Q: What is the target, and where is its site?

A: It is a bacterial RAMA domain-containing protein, possibly just one domain of it. The site spans helices, strands and loops, mixing hydrophobic patches with exposed backbone and acidic side chains.

Q: The target sequence is: MGYIEIADVTLQMIIDAGIILPGTSVYNSVDENIVGVLNEDGSITLDINGQLKNFPYPSGAARAIVNLSVNGWIFWKIKENNLFNTLKHYKDLYLKLNPLKNKI

The starting antibody Fv is: VH: QVQLVQSGAEVKKPGASVKVSCKASGYPFTGYFIEWVRQAPRQGLEWMGEIHPYIGLRRLNQKFKDRVTMTRDTSTSTVYMELSSLRSEDTAVYYCARNEIPIGFDYWGQGTLVTVSS VL: DIVMTQTPLSLSVTPGQPASISCRSSQSLESLIGTSYLYWYLHKPGQPPQLLIYEASKRASGVPDRFSGSGSGTDFTLKISRVEAEDVGVYYCMQGRKYPDTFGGGTKVEIK

Computed backbone of the complex, before any changes:
């Protein structure tokens, strides 16, 4: 067994691969009026009560909105060609194209 | 119809500041980054930075060494770019543009000529 | 920063003839999915710049099909199959792969 399931794909890896560009808006899966901005390092910036807050991971950014433990990869969507895709969609694209990188 | 309308031309002395406005209409203003690009005489285009009008997030070209401030007013659908400590080499036409990521800078303002002369 | 190099600096073209502009980047602009984040803008006299091509080869809305982009990785080309008088201006490539966004030096296209 040559890989570790806990060696997860990060948003930074997806961005570095060019699958998503930094600056892309991310939307809440339940309330599409909630907008975050994806940064070059994979973090998500939100406006929380009039202040910019930066979250290293999608789930932390989601928790800041709903105050519950949630799957940030499902919570956040990107609008592409008038369709919304979850962040998980882009993670799955990365994994499909880099199956060997799951084996660390 | 998407439109970006910029403030008028300005003449400034070295060391002063200039604040250029860009008023957007015809689209959901808060959903798109606004880019600032300038062109000095006989020079190419140079990216200065961007602002997200909804959350106020900014990313600035490091070349400007903190001389650039970008702000927004969502009640008037307007963004502002302020360049301080002006030098003669800051003489340029300054453009705002909407960025539809990943398509690019799809709509541009008419440009604002800023002249810095002693 | 990614350096963008355009050639030639200028072209003088007889109306109806083709034109070709080259753009090279100092780093690959290609994503893992094969997308290259390379853009072409046209700056006509007296007008703001306008977007022509995105993702190296896709025409922006309203852009005539005589404009075509090609290339991947670090080498890109904009072609105009038949130059018209309204195509006069300065053409710029730009990369959007990594901050800061950077432009090429421009290629002036004129009618002779």
């Amino acid at each position: 067994m040559g890989y570790i399931e806990i060696a997860d794909v990060t948003l930074q890896m997806i961005i570095d691969a060019g699958i998503i560009l930094p600056g892309t808006s991310v939307y809440n899966s339940v309330d599409e009026n909630i907008v975050g901005v994806l940064n070059e390092d994979g973090s998500i910036t939100l406006d929380i009560n009039g202040q910019l807050k930066n979250f290293p991971y999608p789930s932390g950014a989601a928790r800041a909105i709903v105050n519950l433990s949630v799957n940030g990869w499902i919570f956040w969507k990107i609008k592409e060609n008038n369709l919304f895709n979850t962040l998980k969609h882009y993670k799955d694209l990365y994994l499909k194209l880099n199956p060997l990188k799951n084996k660390i | 119809q998407v439109q970006l309308v910029q403030s008028g031309a300005e003449v400034k002395k070295p060391g002063a500041s200039v604040k250029v406005s860009c008023k957007a209409s015809g689209y959901p203003f808060t959903g798109y980054f606004i880019e600032w690009v300038r062109q000095a005489p006989r020079q190419g285009l140079e990216w200065m930075g961007e602002i997200h009008p909804y959350i106020g997030l900014r990313r600035l070209n490091q070349k400007f060494k903190d001389r650039v401030t970008m702000t927004r007013d969502t009640s008037t659908s307007t963004v502002y770019m302020e360049l301080s400590s002006l030098r003669s080499e800051d003489t340029a036409v300054y453009y705002c543009a909407r960025n539809e990521i990943p398509i690019g800078f799809d709509y541009w303002g008419q440009g604002t000529l800023v002249t810095v002369s002693s | 920063d990614i350096v963008m190099t355009q050639t030639p600096l200028s072209l003088s073209v007889t109306p109806g003839q083709p034109a070709s502009i080259s753009c090279r980047s100092s780093q690959s602009l290609e994503s893992l999915i094969g997308t290259s984040y390379l853009y072409w803008y046209l700056h006509k006299p007296g007008q703001p710049p306008q977007l022509l091509i995105y993702e190296a080869s896709k025409r922006a809305s309203g852009v005539p099909d005589r404009f075509s982009g090609s290339g991947s990785g670090t080498d890109f080309t904009l072609k105009i199959s038949r130059v018209e008088a309204e195509d006069v201006g300065v053409y710029y490539c730009m990369q959007g792969r990594k901050y800061p966004d950077t432009f090429g030096g421009g290629t002036k296209v004129e009618i002779k």

How should I read the comparisons?

A: All structures and binding effects here are computed predictions, not experimental measurements. Each step modifies the incumbent, the best design so far, and is compared with it. Antibody residues are marked heavy or light and numbered sequentially along each chain.

Q: What does heavy His52→Tyr/Tyr54→Lys do?

A: The calculation strongly disfavors it. The original CDR-H2 rings rest against target Val37 and Val35, respectively. Extra bulk or charge may suit those valines poorly, but the variant cannot be placed reliably.

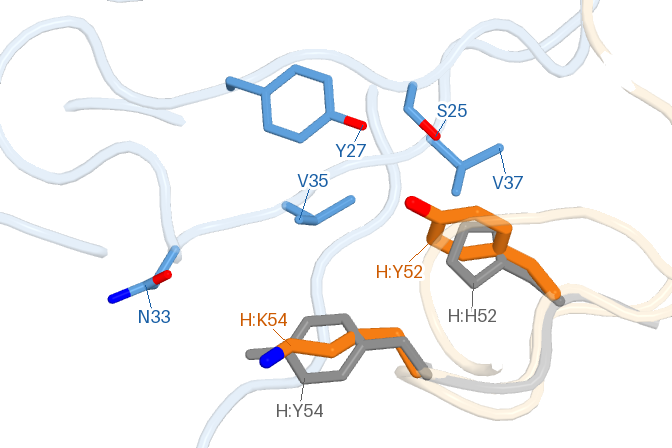
Heavy His52→Tyr/Tyr54→Lys is overlaid on the earlier pose, with old side chains gray, new ones orange and target residues, including Val35 and Val37, blue. In every panel, a dashed line is a polar contact in that particular model; the text goes by what most predictions agree on, which may be fewer bonds.

Q: And light Tyr37→Pro/Tyr99→Ile?

A: This is heavily disfavored. Light Tyr37 hydrogen-bonds to the target's Gly18 backbone and touches its Leu21, while light Tyr99 lies against target Pro22 and Glu40. Smaller aliphatic residues probably cannot cover those surfaces, although their positions are uncertain.

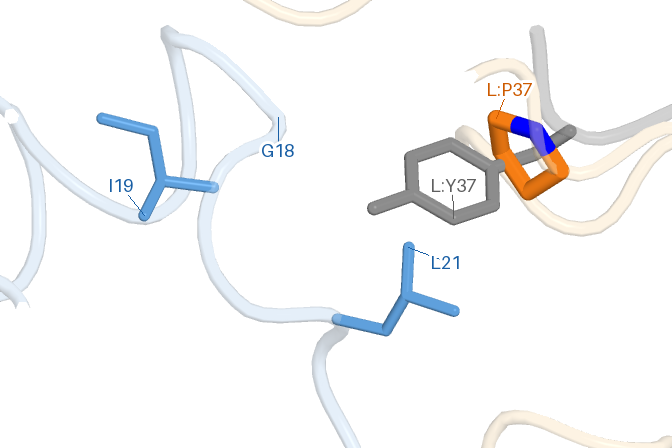
Light Tyr37→Pro is shown beside target Gly18, Ile19 and Leu21.

Q: What about heavy Pro102→Tyr?

A: It is favored and becomes the incumbent. The CDR-H3 proline only grazes target Leu21. Tyrosine reaches the target's Leu21, Thr24 and Glu80, hydrogen-bonding to Thr24 and the Leu21 backbone. Heavy His52 and Arg59 also gain hydrogen bonds, to target Ser25 and the Leu38 backbone respectively, suggesting that the neighboring loop settles better too.

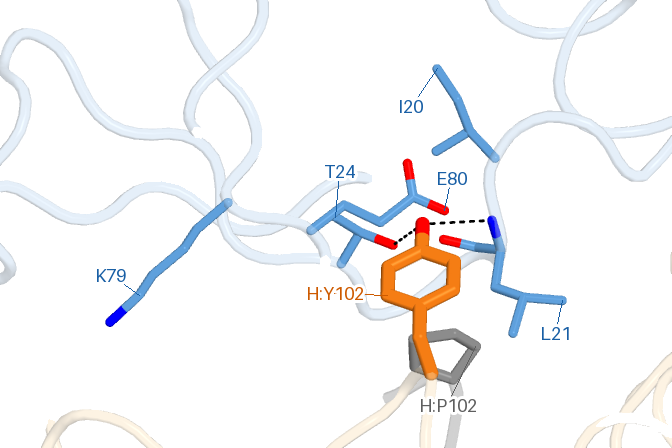
Heavy Pro102→Tyr appears with target Leu21, Thr24 and Glu80.

Q: How does heavy Ile101→Asn fare?

A: It is strongly disfavored. Isoleucine sits against target Leu21 and Gly23, whereas asparagine hydrogen-bonds to target Thr24. Meanwhile heavy Tyr102 loses its hold on that threonine, and heavy Arg59 loses its backbone bond. The new bond apparently cannot repay the hydrophobic packing and neighboring bonds it costs.

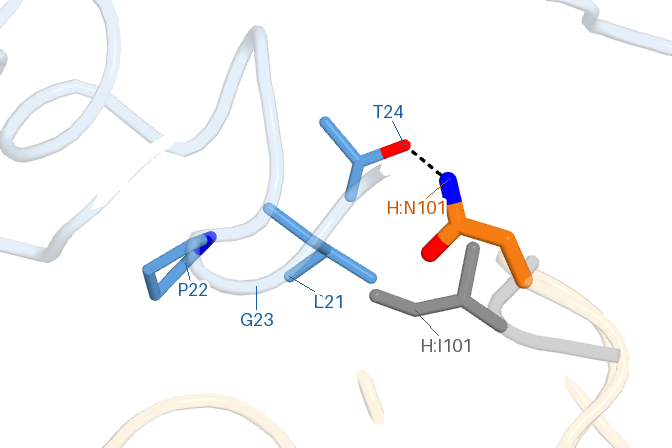
Target Leu21, Gly23 and Thr24 accompany heavy Ile101→Asn.

Q: What happens with light Tyr37→Met/Tyr99→Val?

A: The calculation disfavors it by a wide margin. In the incumbent, these tyrosines hydrogen-bond to the target backbone at Gly18 and Pro22. Both replacements lack the ring and hydroxyl, a plausible cause, though no dependable pose confirms it.

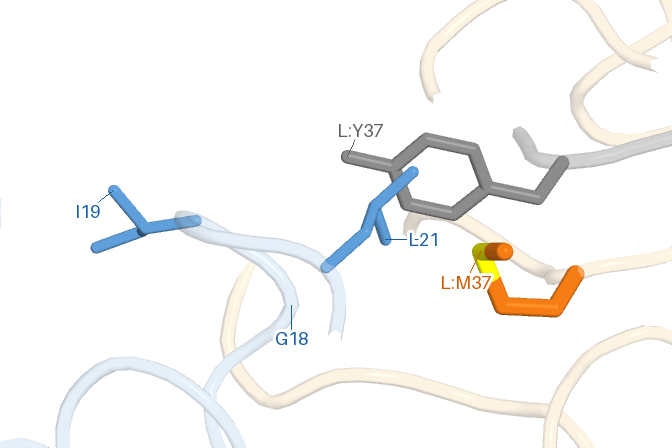
Light Tyr37→Met is drawn with target Gly18, Ile19 and Leu21.

Q: And heavy Pro28→Thr/Phe33→Pro?

A: The pair is favored, and both CDR-H1 substitutions carry forward. Heavy position 28 makes no lasting target contact either way. Heavy Phe33 leans on target Gly23 and Val37, while proline merely brushes that glycine, which heavy Ile101 also stops touching. The contacts do not explain this gain, and neither substitution can be credited alone.

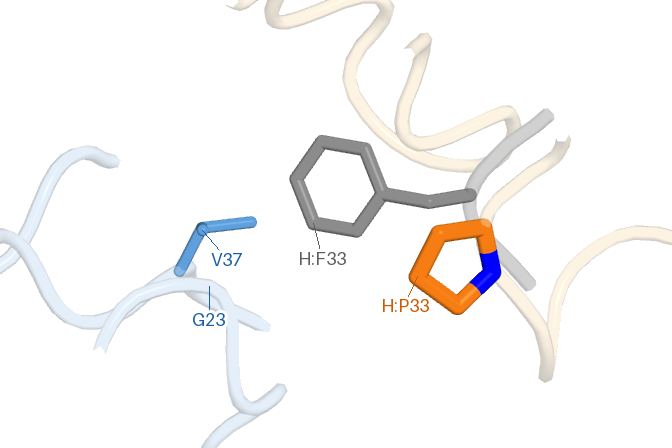
Heavy Phe33→Pro is shown near target Gly23 and Val37.

Q: What of heavy Glu50→His/light Arg97→Ile?

A: It is sharply disfavored. Light Arg97 gives up a hydrogen bond to the target's Asp16 backbone for glancing contact with its Leu21 and Pro22, and heavy position 50 loses a faint touch on target Gly23. CDR-H3 gains some packing, but light Glu55 now lies near target Glu80, so repulsion may add to the cost.

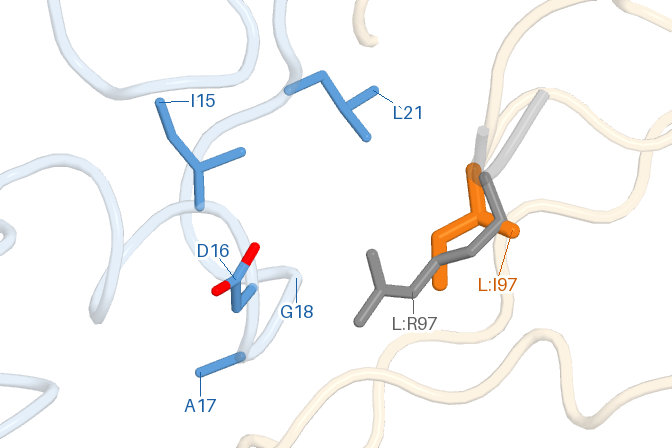
Light Arg97→Ile appears beside target Asp16 and Leu21.

Q: How about light Ser31→Ala/Leu32→Ile?

A: The calculation disfavors it. Alanine keeps serine's contact with target Gly18, and isoleucine keeps the backbone-to-backbone hydrogen bond with target Ala17. However, it trades target Tyr94 for Ile19. Branching nearer the backbone may fit less well, though the serine's loss could also matter.

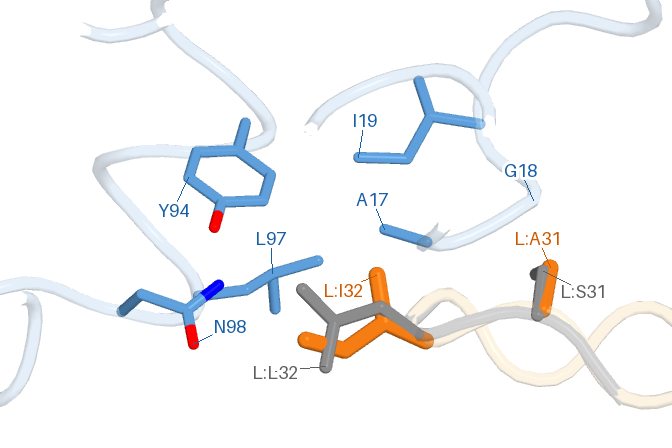
Light Ser31→Ala/Leu32→Ile is shown with target Ala17, Gly18, Ile19 and Tyr94.

Q: What does heavy Tyr54→Phe/Tyr102→Met give?

A: A disfavored variant. Phenylalanine stays against target Val35 but lacks the hydrogen bond to the target's Asn33 backbone. Methionine retains only the contact with target Glu80, losing the bonds to Leu21 and Thr24. Polar groups seem useful at one or both positions.

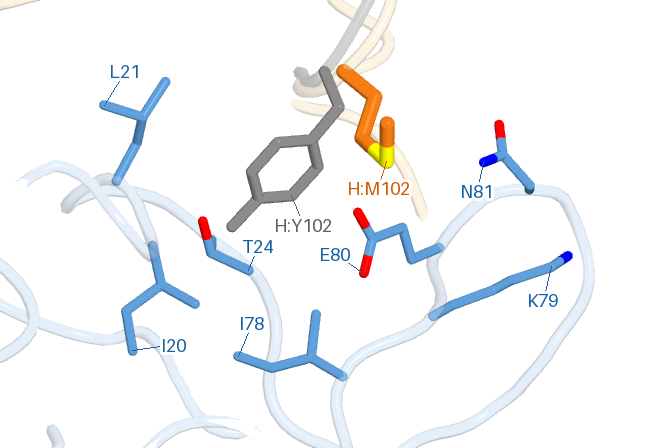
Target Leu21, Thr24 and Glu80 are drawn around heavy Tyr102→Met.

Q: And heavy Tyr102→Lys/light Asp101→Tyr?

A: This is favored, and both join the incumbent. Lysine gives up target Thr24 but still touches Leu21, hydrogen-bonds to the Ile19 backbone and forms a salt bridge with Glu80. Light position 101, previously without steady contact, now skims target Pro22, and light Leu32 adds contact with target Ile19. Charge pairing is a likely contributor, but this step does not isolate it.

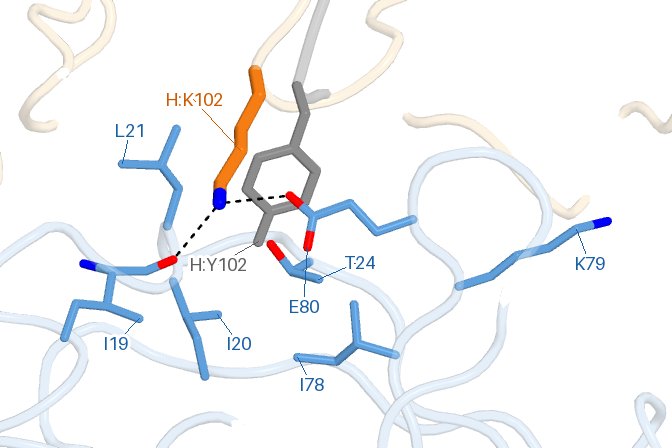
Heavy Tyr102→Lys appears with target Ile19, Leu21 and Glu80.

Q: How does light Arg97→Asn/Tyr99→Asp compare?

A: It is strongly disfavored. Neither shorter CDR-L3 residue holds on to the target, so the bonds to its Asp16 and Pro22 backbones vanish, along with the ring's packing against its Pro22 and Glu40. Heavy Arg59 also loses hydrogen bonds to target Leu38 and Asn39, suggesting that the disturbance crosses chains.

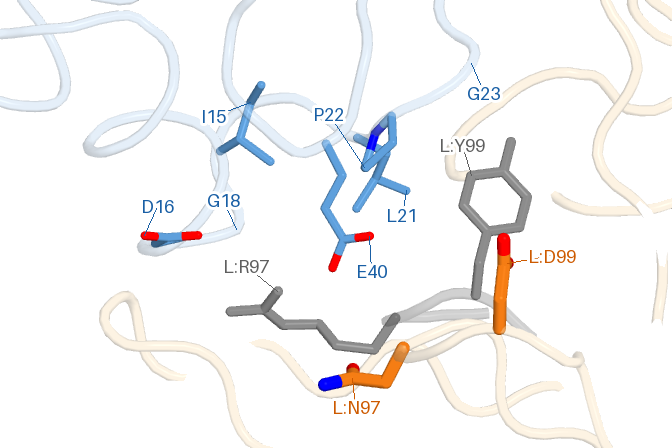
Light Arg97→Asn/Tyr99→Asp is shown near target Asp16, Pro22 and Glu40.

Q: What about heavy Ile55→Trp/Arg59→Asp?

A: The calculation heavily disfavors it. Heavy Ile55 nestles among target Val37, Thr45, Asp47 and Leu52, where tryptophan may be too large. Aspartate probably cannot replace arginine's bonds to target Leu38 and Asn39. Without a trustworthy pose, both explanations remain tentative.

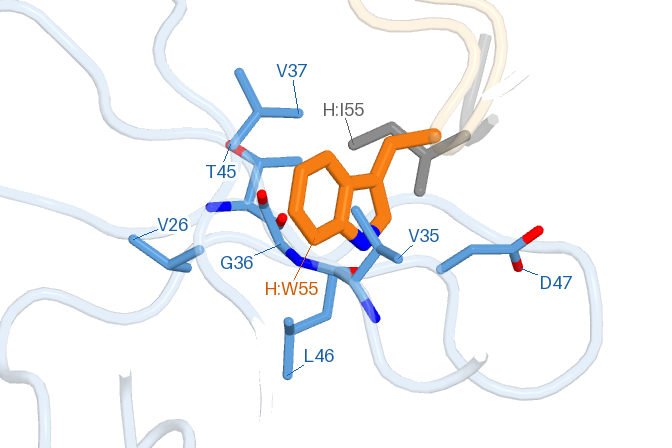
Heavy Ile55→Trp is overlaid on the earlier pose beside target Val37, Thr45 and Asp47.

Q: And light Leu32→Met?

A: It is neither clearly favored nor disfavored, so leucine stays. Methionine preserves the backbone bond to target Ala17 and the packing against Ala17, Ile19, Tyr94 and Leu97. This patch seems to accept a flexible hydrophobic side chain of similar size.

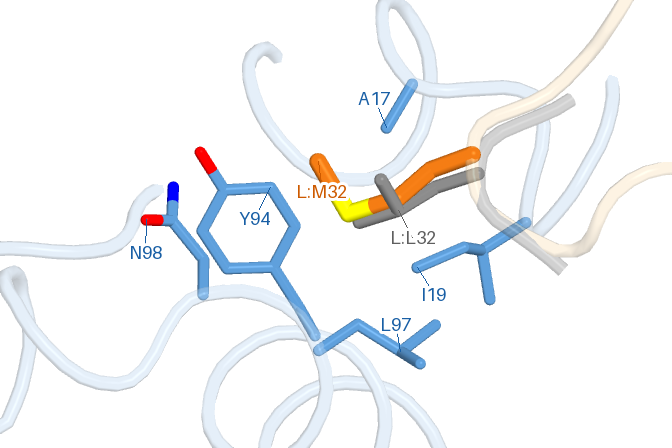
Light Leu32→Met is drawn with target Ala17, Ile19, Tyr94 and Leu97.

Q: What comes of light Leu32→Arg/Tyr37→Phe?

A: That combination is disfavored. Arginine keeps the backbone bond and adds a hydrogen bond to target Asn98, but leaves the target's Ile19, Tyr94 and Leu97. Phenylalanine retains tyrosine's packing without its bond to target Gly18. Either loss could be responsible.

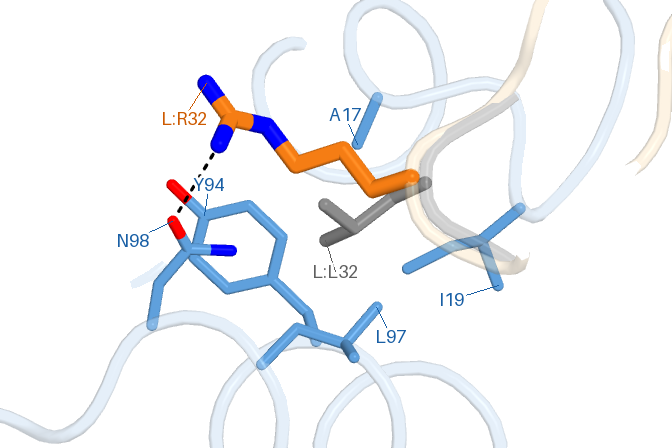
Light Leu32→Arg appears beside target Tyr94, Leu97 and Asn98.

Q: How about heavy Tyr54→Val/Lys102→Glu?

A: It is disfavored by the calculation. Valine keeps target Val35 but loses Asn33. Glutamate drops lysine's contacts with target Ile19 and Leu21 and replaces the salt bridge with a negative charge beside Glu80, which likely repels it. Heavy His52 also shifts its hydrogen bond from target Ser25 to the Gly23 backbone.

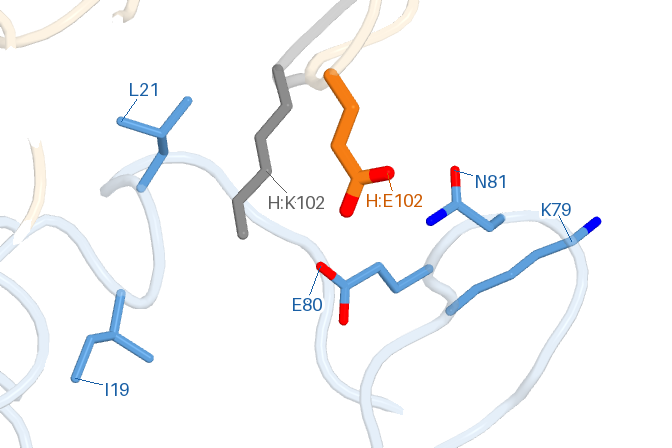
Heavy Lys102→Glu is shown with target Ile19, Leu21 and Glu80.

Q: Which design ranks best overall?

A: The one carrying heavy Pro28→Thr/Phe33→Pro/Pro102→Lys and light Asp101→Tyr. It is strongly favored over the start, and its interface is predicted with confidence.

Its sequence is: VH: QVQLVQSGAEVKKPGASVKVSCKASGYTFTGYPIEWVRQAPRQGLEWMGEIHPYIGLRRLNQKFKDRVTMTRDTSTSTVYMELSSLRSEDTAVYYCARNEIKIGFDYWGQGTLVTVSS VL: DIVMTQTPLSLSVTPGQPASISCRSSQSLESLIGTSYLYWYLHKPGQPPQLLIYEASKRASGVPDRFSGSGSGTDFTLKISRVEAEDVGVYYCMQGRKYPYTFGGGTKVEIK

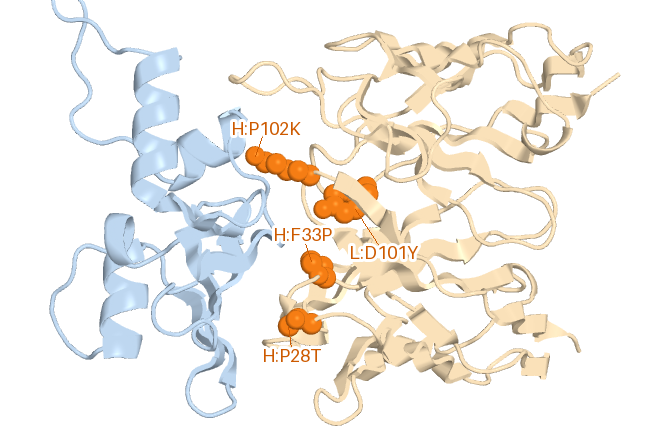
The whole final complex shows the target in pale blue and the antibody in pale orange, with side chains that differ from the start as orange spheres.

Q: What does this target want from a binder?

A: In CDR-H3, the predictions favor hydrophobic heavy Ile101 against target Leu21, and a long hydrogen-bond donor at heavy 102, with lysine facing target Glu80 in the best design. Along the target's strands, they favor moderately sized, nonpolar heavy Ile55, flanked by hydrogen bonds from heavy His52, Tyr54 and Arg59.

On the light chain, they favor leucine or methionine at 32 against the target's helices, with light Tyr37, Arg97 and Tyr99 bonding to exposed target backbone. Many of these preferences rest on paired substitutions, so individual contributions are uncertain. The predictions argue against placing an acid beside target Glu80, removing groups that bond to the target's backbone, and trading hydrophobic packing for a new hydrogen bond.